The target is the type 1 fimbrial protein of Enterobacteriaceae.

Target sequence: MKKIAMIVAMLTVSASGFAASGDVIGTGNQNVTGSLNSSTCAVSFPSDVTLPNITTADYASASQYGLIGNASVSAGNISFNGCTGQNVKVVINSPNNKSSNGIMAFPTLNGSNQSVVGIVLKEGISNKYVRVDGQESSNLMFTVDQDSFAIPVQVEALRASGSSMNSATSGTLSAQFTYTATYQ

Starting minibinder sequence: QALYEFIDRLDRNPEEFSDDELKQVLKYLIDADEDDDDDDDDDDEDESERNQRRFAISMIEETLEERRRRQ

In silico complex, binder last:
Amino acid sequence: MKKIAMIVAMLTVSASGFAASGDVIGTGNQNVTGSLNSSTCAVSFPSDVTLPNITTADYASASQYGLIGNASVSAGNISFNGCTGQNVKVVINSPNNKSSNGIMAFPTLNGSNQSVVGIVLKEGISNKYVRVDGQESSNLMFTVDQDSFAIPVQVEALRASGSSMNSATSGTLSAQFTYTATYQ
Amino acid sequence: QALYEFIDRLDRNPEEFSDDELKQVLKYLIDADEDDDDDDDDDDEDESERNQRRFAISMIEETLEERRRRQ
């Protein structure tokens, strides 16, 4: 089978199961492509992260839409370099299931969909959450005024549901996020 | 507690609330967030409540922005 169909089948391999033992959560990577006219404007994106471990007891003690235990970690920055004077926009999309308002992505648990733990991204300029559904976030549009311009990103796991979680629940949580920066 | 019920209702049915109602809740939440800049309280529940409030602020602002784009 050395035909085009075999090549297409090989493209179906994904990064599922990326998460480390006990937790989870990646920042997804995708090549961002587009026209940047100018020899110097460049962008880099946050790295993959693993949240602190959480337990079913942490979930049970969390307020709904509150942080679960201490499940918060810095993912580093969205960094623009050499982009002074440019108007830029960052859009974030997750392939995971999402809340209807697009601000929360639901990680898989052991590769299966679930909706009681939600992952959110918070940008450190205004300390507000951003959309992860491919739509524009009002707080991710900037006029860059310095050659090194950084937008910190924090990843948090929130309790998304009033429902209880079975205390024997265990496994790996996994979510992905794709960042796309464009001129506006 | 009441805040999570509001978040849940807004997520399920954003059309339930008018722009004026959303703006009123938003002002209340922003004012409450500004009042917490005193550092009298160190426990994890205050941080969790602060995060919940900021989640709600983000939700309301994105709902209002989405409505503005439709007009």

All structures and effects on binding described here are computational predictions, not measurements.

The first mutant combines I7K, D44R and F55Y in the binder and is predicted to weaken binding relative to the starting design. Neither sequence can be placed reliably on the target, so there are no contacts to explain the difference. The starting design remains the incumbent, the best design so far and the basis for the next mutant.

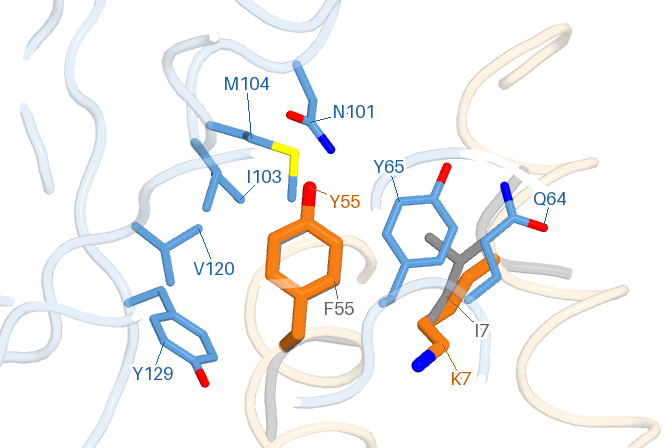
Binder substitutions F55Y and I7K with target Q64, Y65, N101, I103 and Y129, showing old side chains in gray, new ones in orange and target residues in blue. In every panel, a dashed line is a polar contact in that particular model; only those that persist from model to model count as bonds in the text.

D8S in helix 1, together with M59P and E66Q in helix 3, also weakens predicted binding. Proline tends to disrupt a helix, but the binding mode is still uncertain and the loss cannot be assigned to any one substitution.

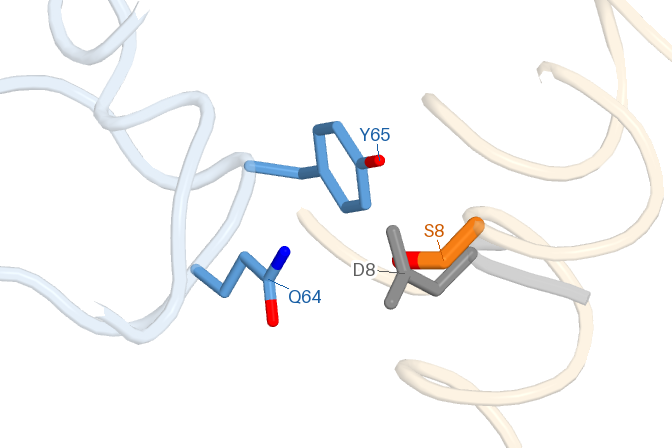
Binder substitution D8S with target Q64 and Y65.

The helix 3 substitutions N51K, E61I and E62L are expected to weaken binding. They add a positive charge and exchange two acidic side chains for hydrophobic ones. Without a dependable model of the complex, the cause remains open.

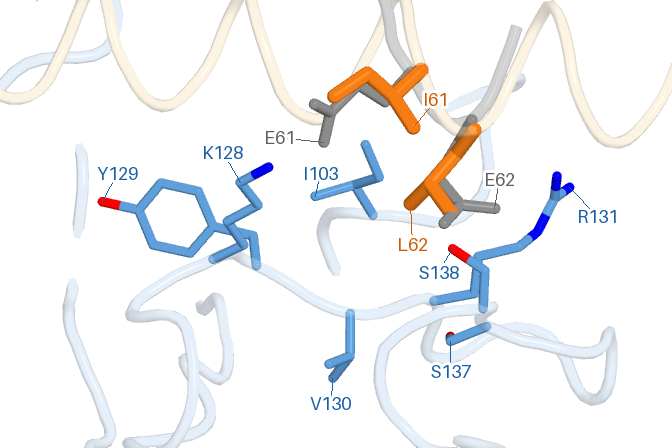
Binder substitutions E62L and E61I with target I103, K128, Y129, R131 and S138.

Y4T leaves predicted binding essentially unchanged. The binder has no well-defined position on the target with either the aromatic ring or the small, branched threonine at this site in helix 1, and the starting design is retained.

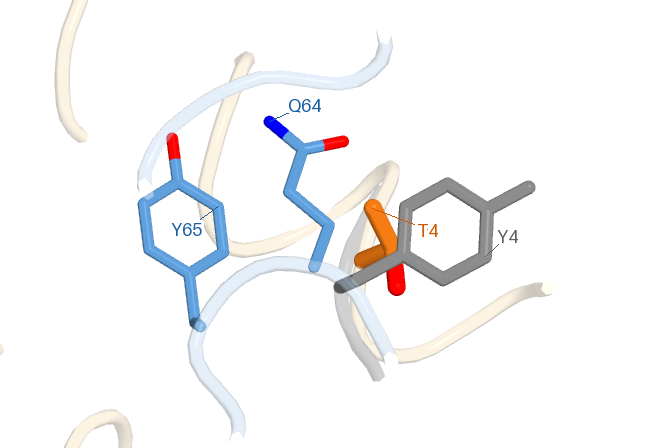
Binder substitution Y4T with target Q64 and Y65.

The mutant carrying N13D, N51T and F55Y is predicted to strengthen binding greatly and becomes the incumbent. The binder now adopts a credible pose. In helix 3, T51 rests against target G66, L67 and L158. Binder Y55 lies among target Y65, I103, M104, V120, Y129 and L158 and forms a hydrogen bond with target N101. Tyrosine suits such a site, offering a ring to the hydrophobic residues and a hydroxyl to a polar neighbor. Binder D13, in a loop, makes no consistent contact. No single substitution can take the credit, and F55Y did not yield a reliable pose when combined with I7K and D44R.

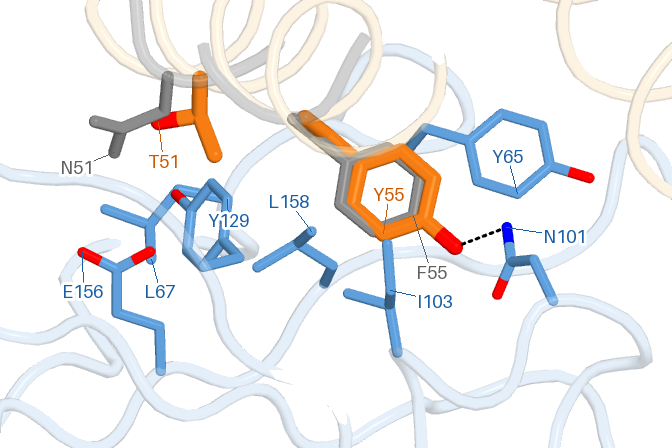
Binder substitutions F55Y and N51T with target Y65, L67, N101, I103, Y129 and L158.

Introducing Q52F and Y55K sharply weakens predicted binding. In the incumbent, binder Q52 lies against target Y65 and hydrogen-bonds to the backbone of target Q64 and Y65, in the latter case through its own backbone. Phenylalanine has no polar side-chain group, while lysine brings a charge to the largely hydrophobic site of binder Y55. Either change could explain why the mutant no longer docks reliably.

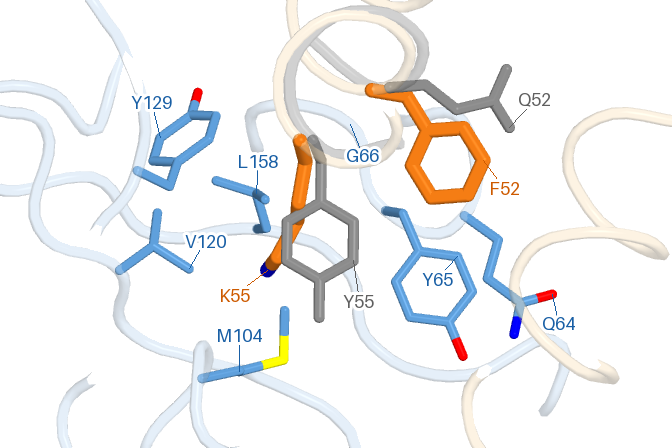
Binder substitutions Y55K and Q52F, superimposed on the incumbent's pose, with target Q64, Y65, M104, V120, Y129 and L158.

Y4W with Y55I is predicted to weaken binding. In helix 1, binder Y4 contacts both Q64 and Y65 of the target, whereas tryptophan keeps only Q64. Isoleucine at binder position 55 still reaches target V120, Y129 and L158, but loses Y65, I103, M104 and the hydrogen bond to N101. Hydrophobicity alone may not replace the reach of tyrosine, although the two substitutions are not tested separately.

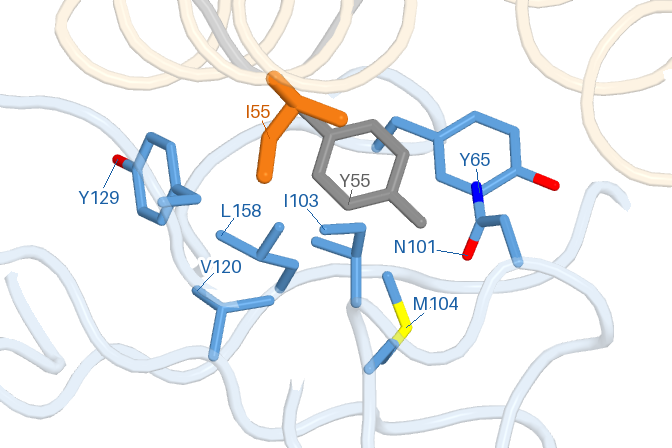
Binder substitution Y55I with target Y65, N101, I103, M104, V120, Y129 and L158.

Two charge reversals in helix 3, E47R and E49K, strengthen predicted binding, and both are carried forward. They sit at the margin of the interface. Binder E47 only grazes target L67, and arginine adds similarly faint contacts with G69 and N70. Binder position 49 brushes target S63 before and after. These contacts do not explain the gain, though reducing the negative charge of a very acidic binder may contribute.

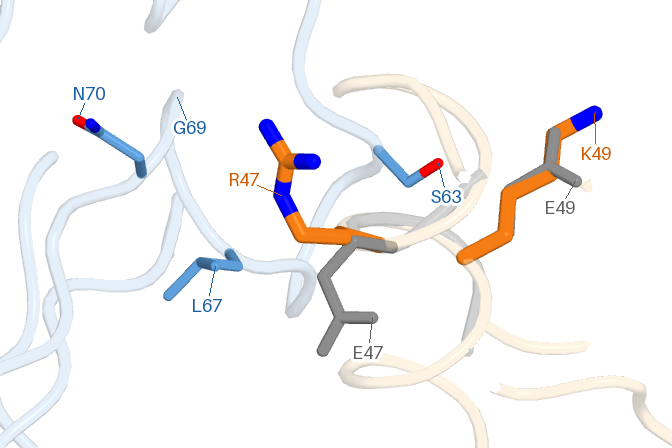
Binder substitutions E47R and E49K with target S63, L67, G69 and N70.

Against this new incumbent, Y55V and M59Q are predicted to weaken binding. Of the target residues surrounding binder Y55, valine retains only Y129, and the hydrogen bond to target N101 disappears. One helical turn away, binder M59 fits against that same N101, which glutamine scarcely reaches. The result is again consistent with a site that a shorter side chain at position 55 cannot fill, but M59Q may share the responsibility.

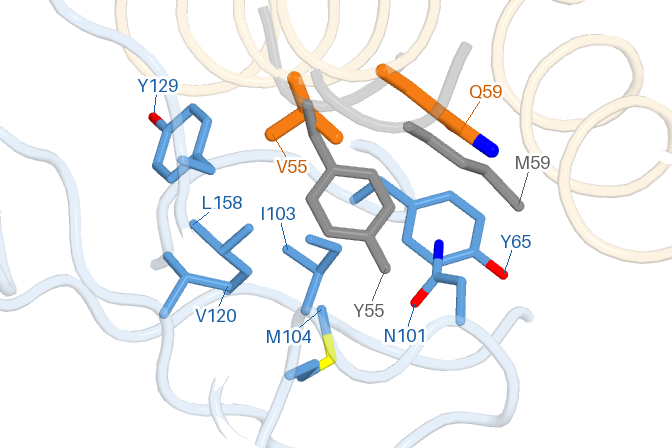
Binder substitutions Y55V and M59Q with target Y65, N101, I103, M104, V120, Y129 and L158.

On its own, I7K greatly weakens modelled binding. Lysine still contacts target Y65, as isoleucine does, but its neighbors in helix 1 lose their hold. Binder Y4 and D8 no longer lie against Y65, and the hydrogen bond from D8 is gone. A flexible, charged side chain probably supports this cluster less well than a compact hydrophobic one. Elsewhere, target R131 gains a salt bridge with binder E62 but also comes close to the positive charge of binder R69.

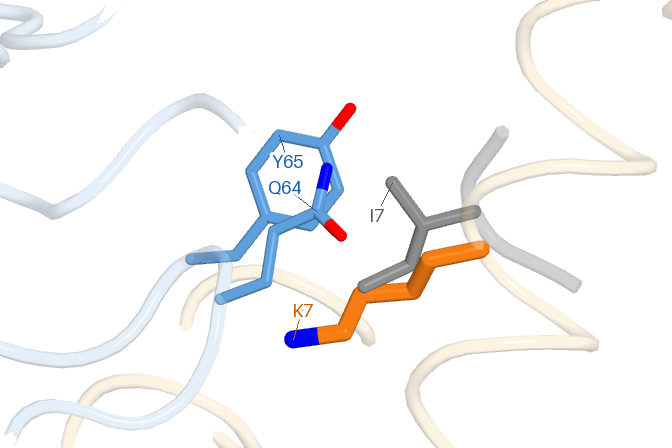
Binder substitution I7K with target Q64 and Y65.

The combination of R47H, Q52L and E66Q in helix 3 is expected to weaken binding substantially. Binder L52 stays against target Y65 but lacks both hydrogen bonds that Q52 makes to the target backbone. Neutralizing binder E66 removes its salt bridge with target R131, leaving only glancing contact with R131 and E136. These polar losses plausibly outweigh the closer contact of binder H47 with target L67 and a new hydrogen bond from binder D8 to target Q64, though their individual costs are unknown.

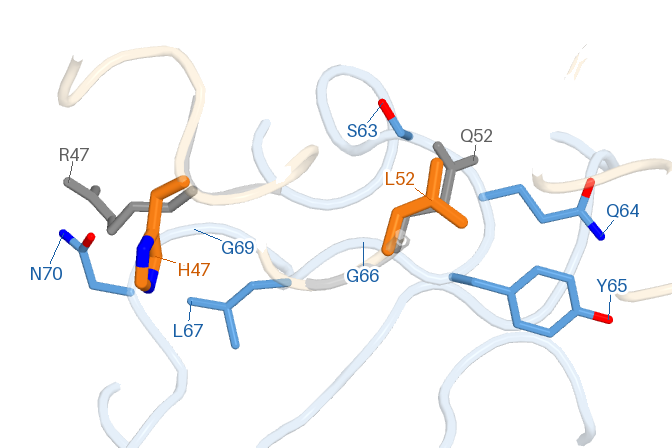
Binder substitutions Q52L and R47H with target S63, Q64, Y65, G66 and L67.

Predicted binding is much weaker with I7F and S58W. Binder S58, in helix 3, sits against target Y129 and hydrogen-bonds to its backbone. Tryptophan extends the contact to target N101 and I103 but gives up that bond. Binder F7 still meets target Y65, yet binder Y4 and D8 lose their contacts with it, just as they do with I7K. This recurrence suggests that shape matters at position 7 as well as hydrophobicity, although either substitution could drive the loss.

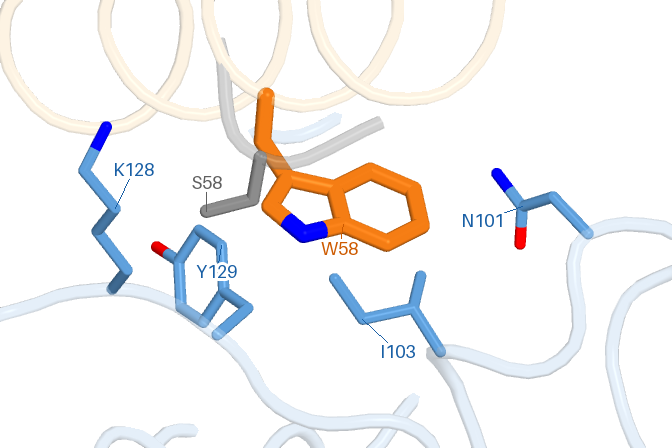
Binder substitution S58W with target N101, I103, K128 and Y129.

The single substitution R12F is predicted to weaken binding severely. Binder R12, in helix 1, makes only marginal contact with target S100, and phenylalanine has no stable partner, so the direct contacts explain little. Farther along the helix, however, binder Y4 separates from target Q64 and Y65, and binder I7 also loses Y65. The effect is probably indirect, perhaps through a shift in how helix 1 lies on the target.

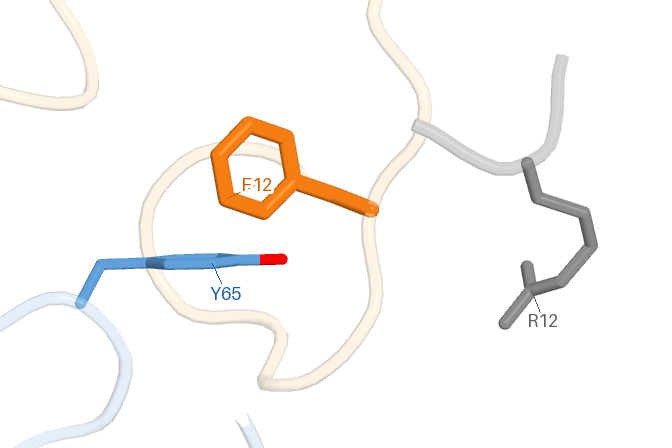
Binder substitution R12F, with the earlier binder superimposed on the mutant's pose, and target Y65.

S58V weakens predicted binding. Valine keeps the contact with target Y129 and adds one with K128, but it has no hydroxyl, and the hydrogen bond to the Y129 backbone is lost. Binder E65 also parts from target S138. Both valine and tryptophan trade this bond for additional packing, which suggests that a small hydrogen-bonding side chain is worth more here than hydrophobic bulk.

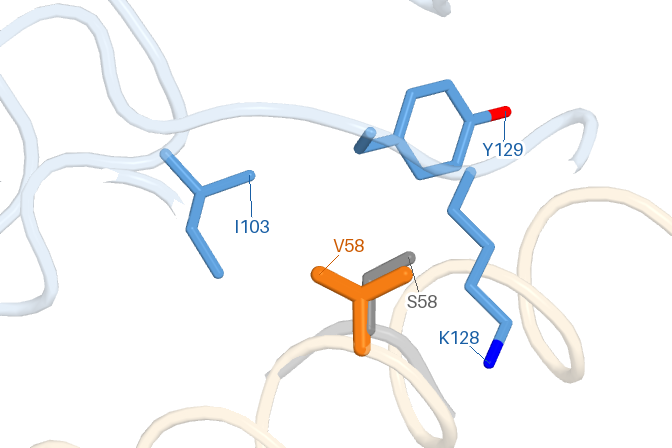
Binder substitution S58V with target I103, K128 and Y129.

Together, S58P, E62R and R69F cause a large drop in predicted binding strength, and the mutant cannot be positioned with confidence. Proline removes the serine hydroxyl and may distort helix 3. In the incumbent, binder E62 contacts target I103 and R131 and hydrogen-bonds with S138, so arginine there would bring a positive charge next to R131. Binder R69 only skims target E136, S137, S138 and M141. The first two substitutions are the likelier causes, but neither is isolated.

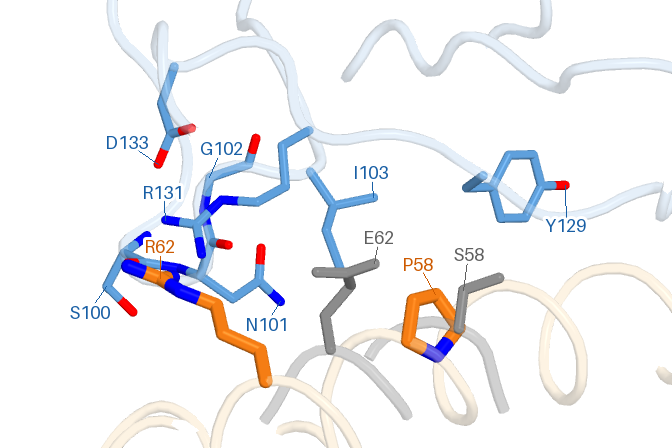
Binder substitutions E62R and S58P with target N101, I103, Y129 and R131.

E65A is predicted to strengthen binding, and the mutant becomes the incumbent. Glutamate at this helix 3 position lies against target S138, which alanine hardly touches. Nearby, binder E62 gains close contact with target S137 and S138, so the shorter side chain may let this target loop settle against the helix. The gain comes despite binder R69 approaching the like charge of target R131.

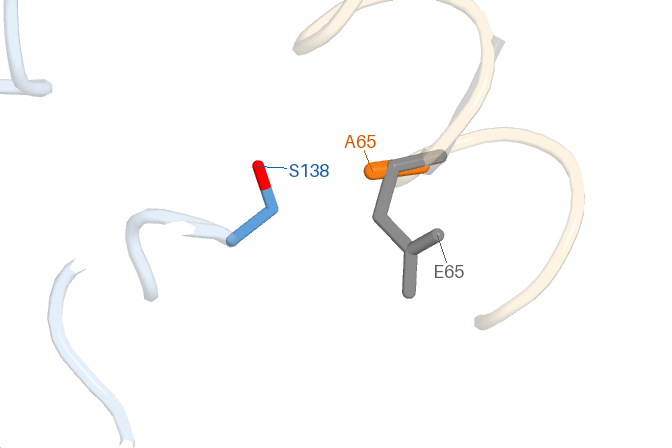
Binder substitution E65A with target S138.

The best design overall carries N13D, E47R, E49K, N51T, F55Y and E65A. It has a confidently modelled interface and is predicted to bind far more strongly than the starting design.

Final sequence: QALYEFIDRLDRDPEEFSDDELKQVLKYLIDADEDDDDDDDDDDEDRSKRTQRRYAISMIEETLAERRRRQ

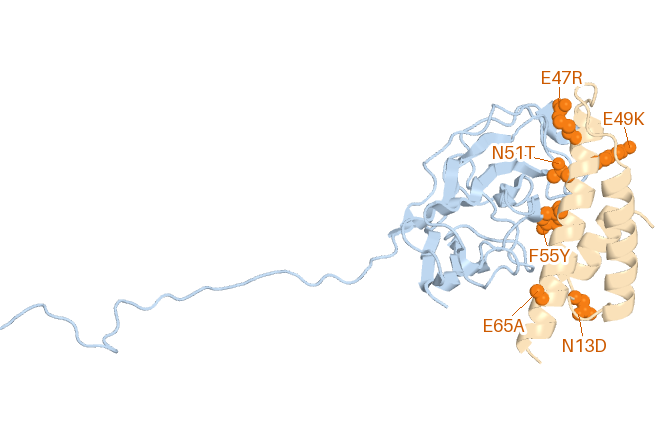
The whole final complex, with the target in pale blue, the binder in pale orange and side chains that differ from the start as orange spheres.

Against this target, the predictions favor a helix that presents tyrosine at binder position 55, filling the site formed by target Y65, I103, M104, V120, Y129 and L158 while hydrogen-bonding to N101. Binder T51 and M59 pack on either side of it. Around this center, the favored side chains are polar ones that engage the target backbone, with binder S48 and Q52 at the target's S63 to L67 loop and binder S58 at target Y129. Farther along, acidic residues suit the surface. Binder E61 and E66 form salt bridges with target K128 and R131, respectively, and binder E62 hydrogen-bonds to target S138. Binder R69 pairs with target E136. Alanine is preferred to glutamate at binder position 65, and a basic pair to an acidic one at positions 47 and 49.

In helix 1, the predictions favor keeping binder Y4, I7 and D8 gathered around target Y65, binder D11 hydrogen-bonded to target S100 and N101, and binder R12 in place despite its minimal contact. The clearest things to avoid in the binder are lysine at position 7, phenylalanine at 12 and valine at 58, each tested alone. Evidence from combined substitutions also argues against aliphatic or charged residues at 55, hydrophobic residues at 52, bulky aromatics at 7 and 58, loss of the acids at 62 and 66, and proline within helix 3.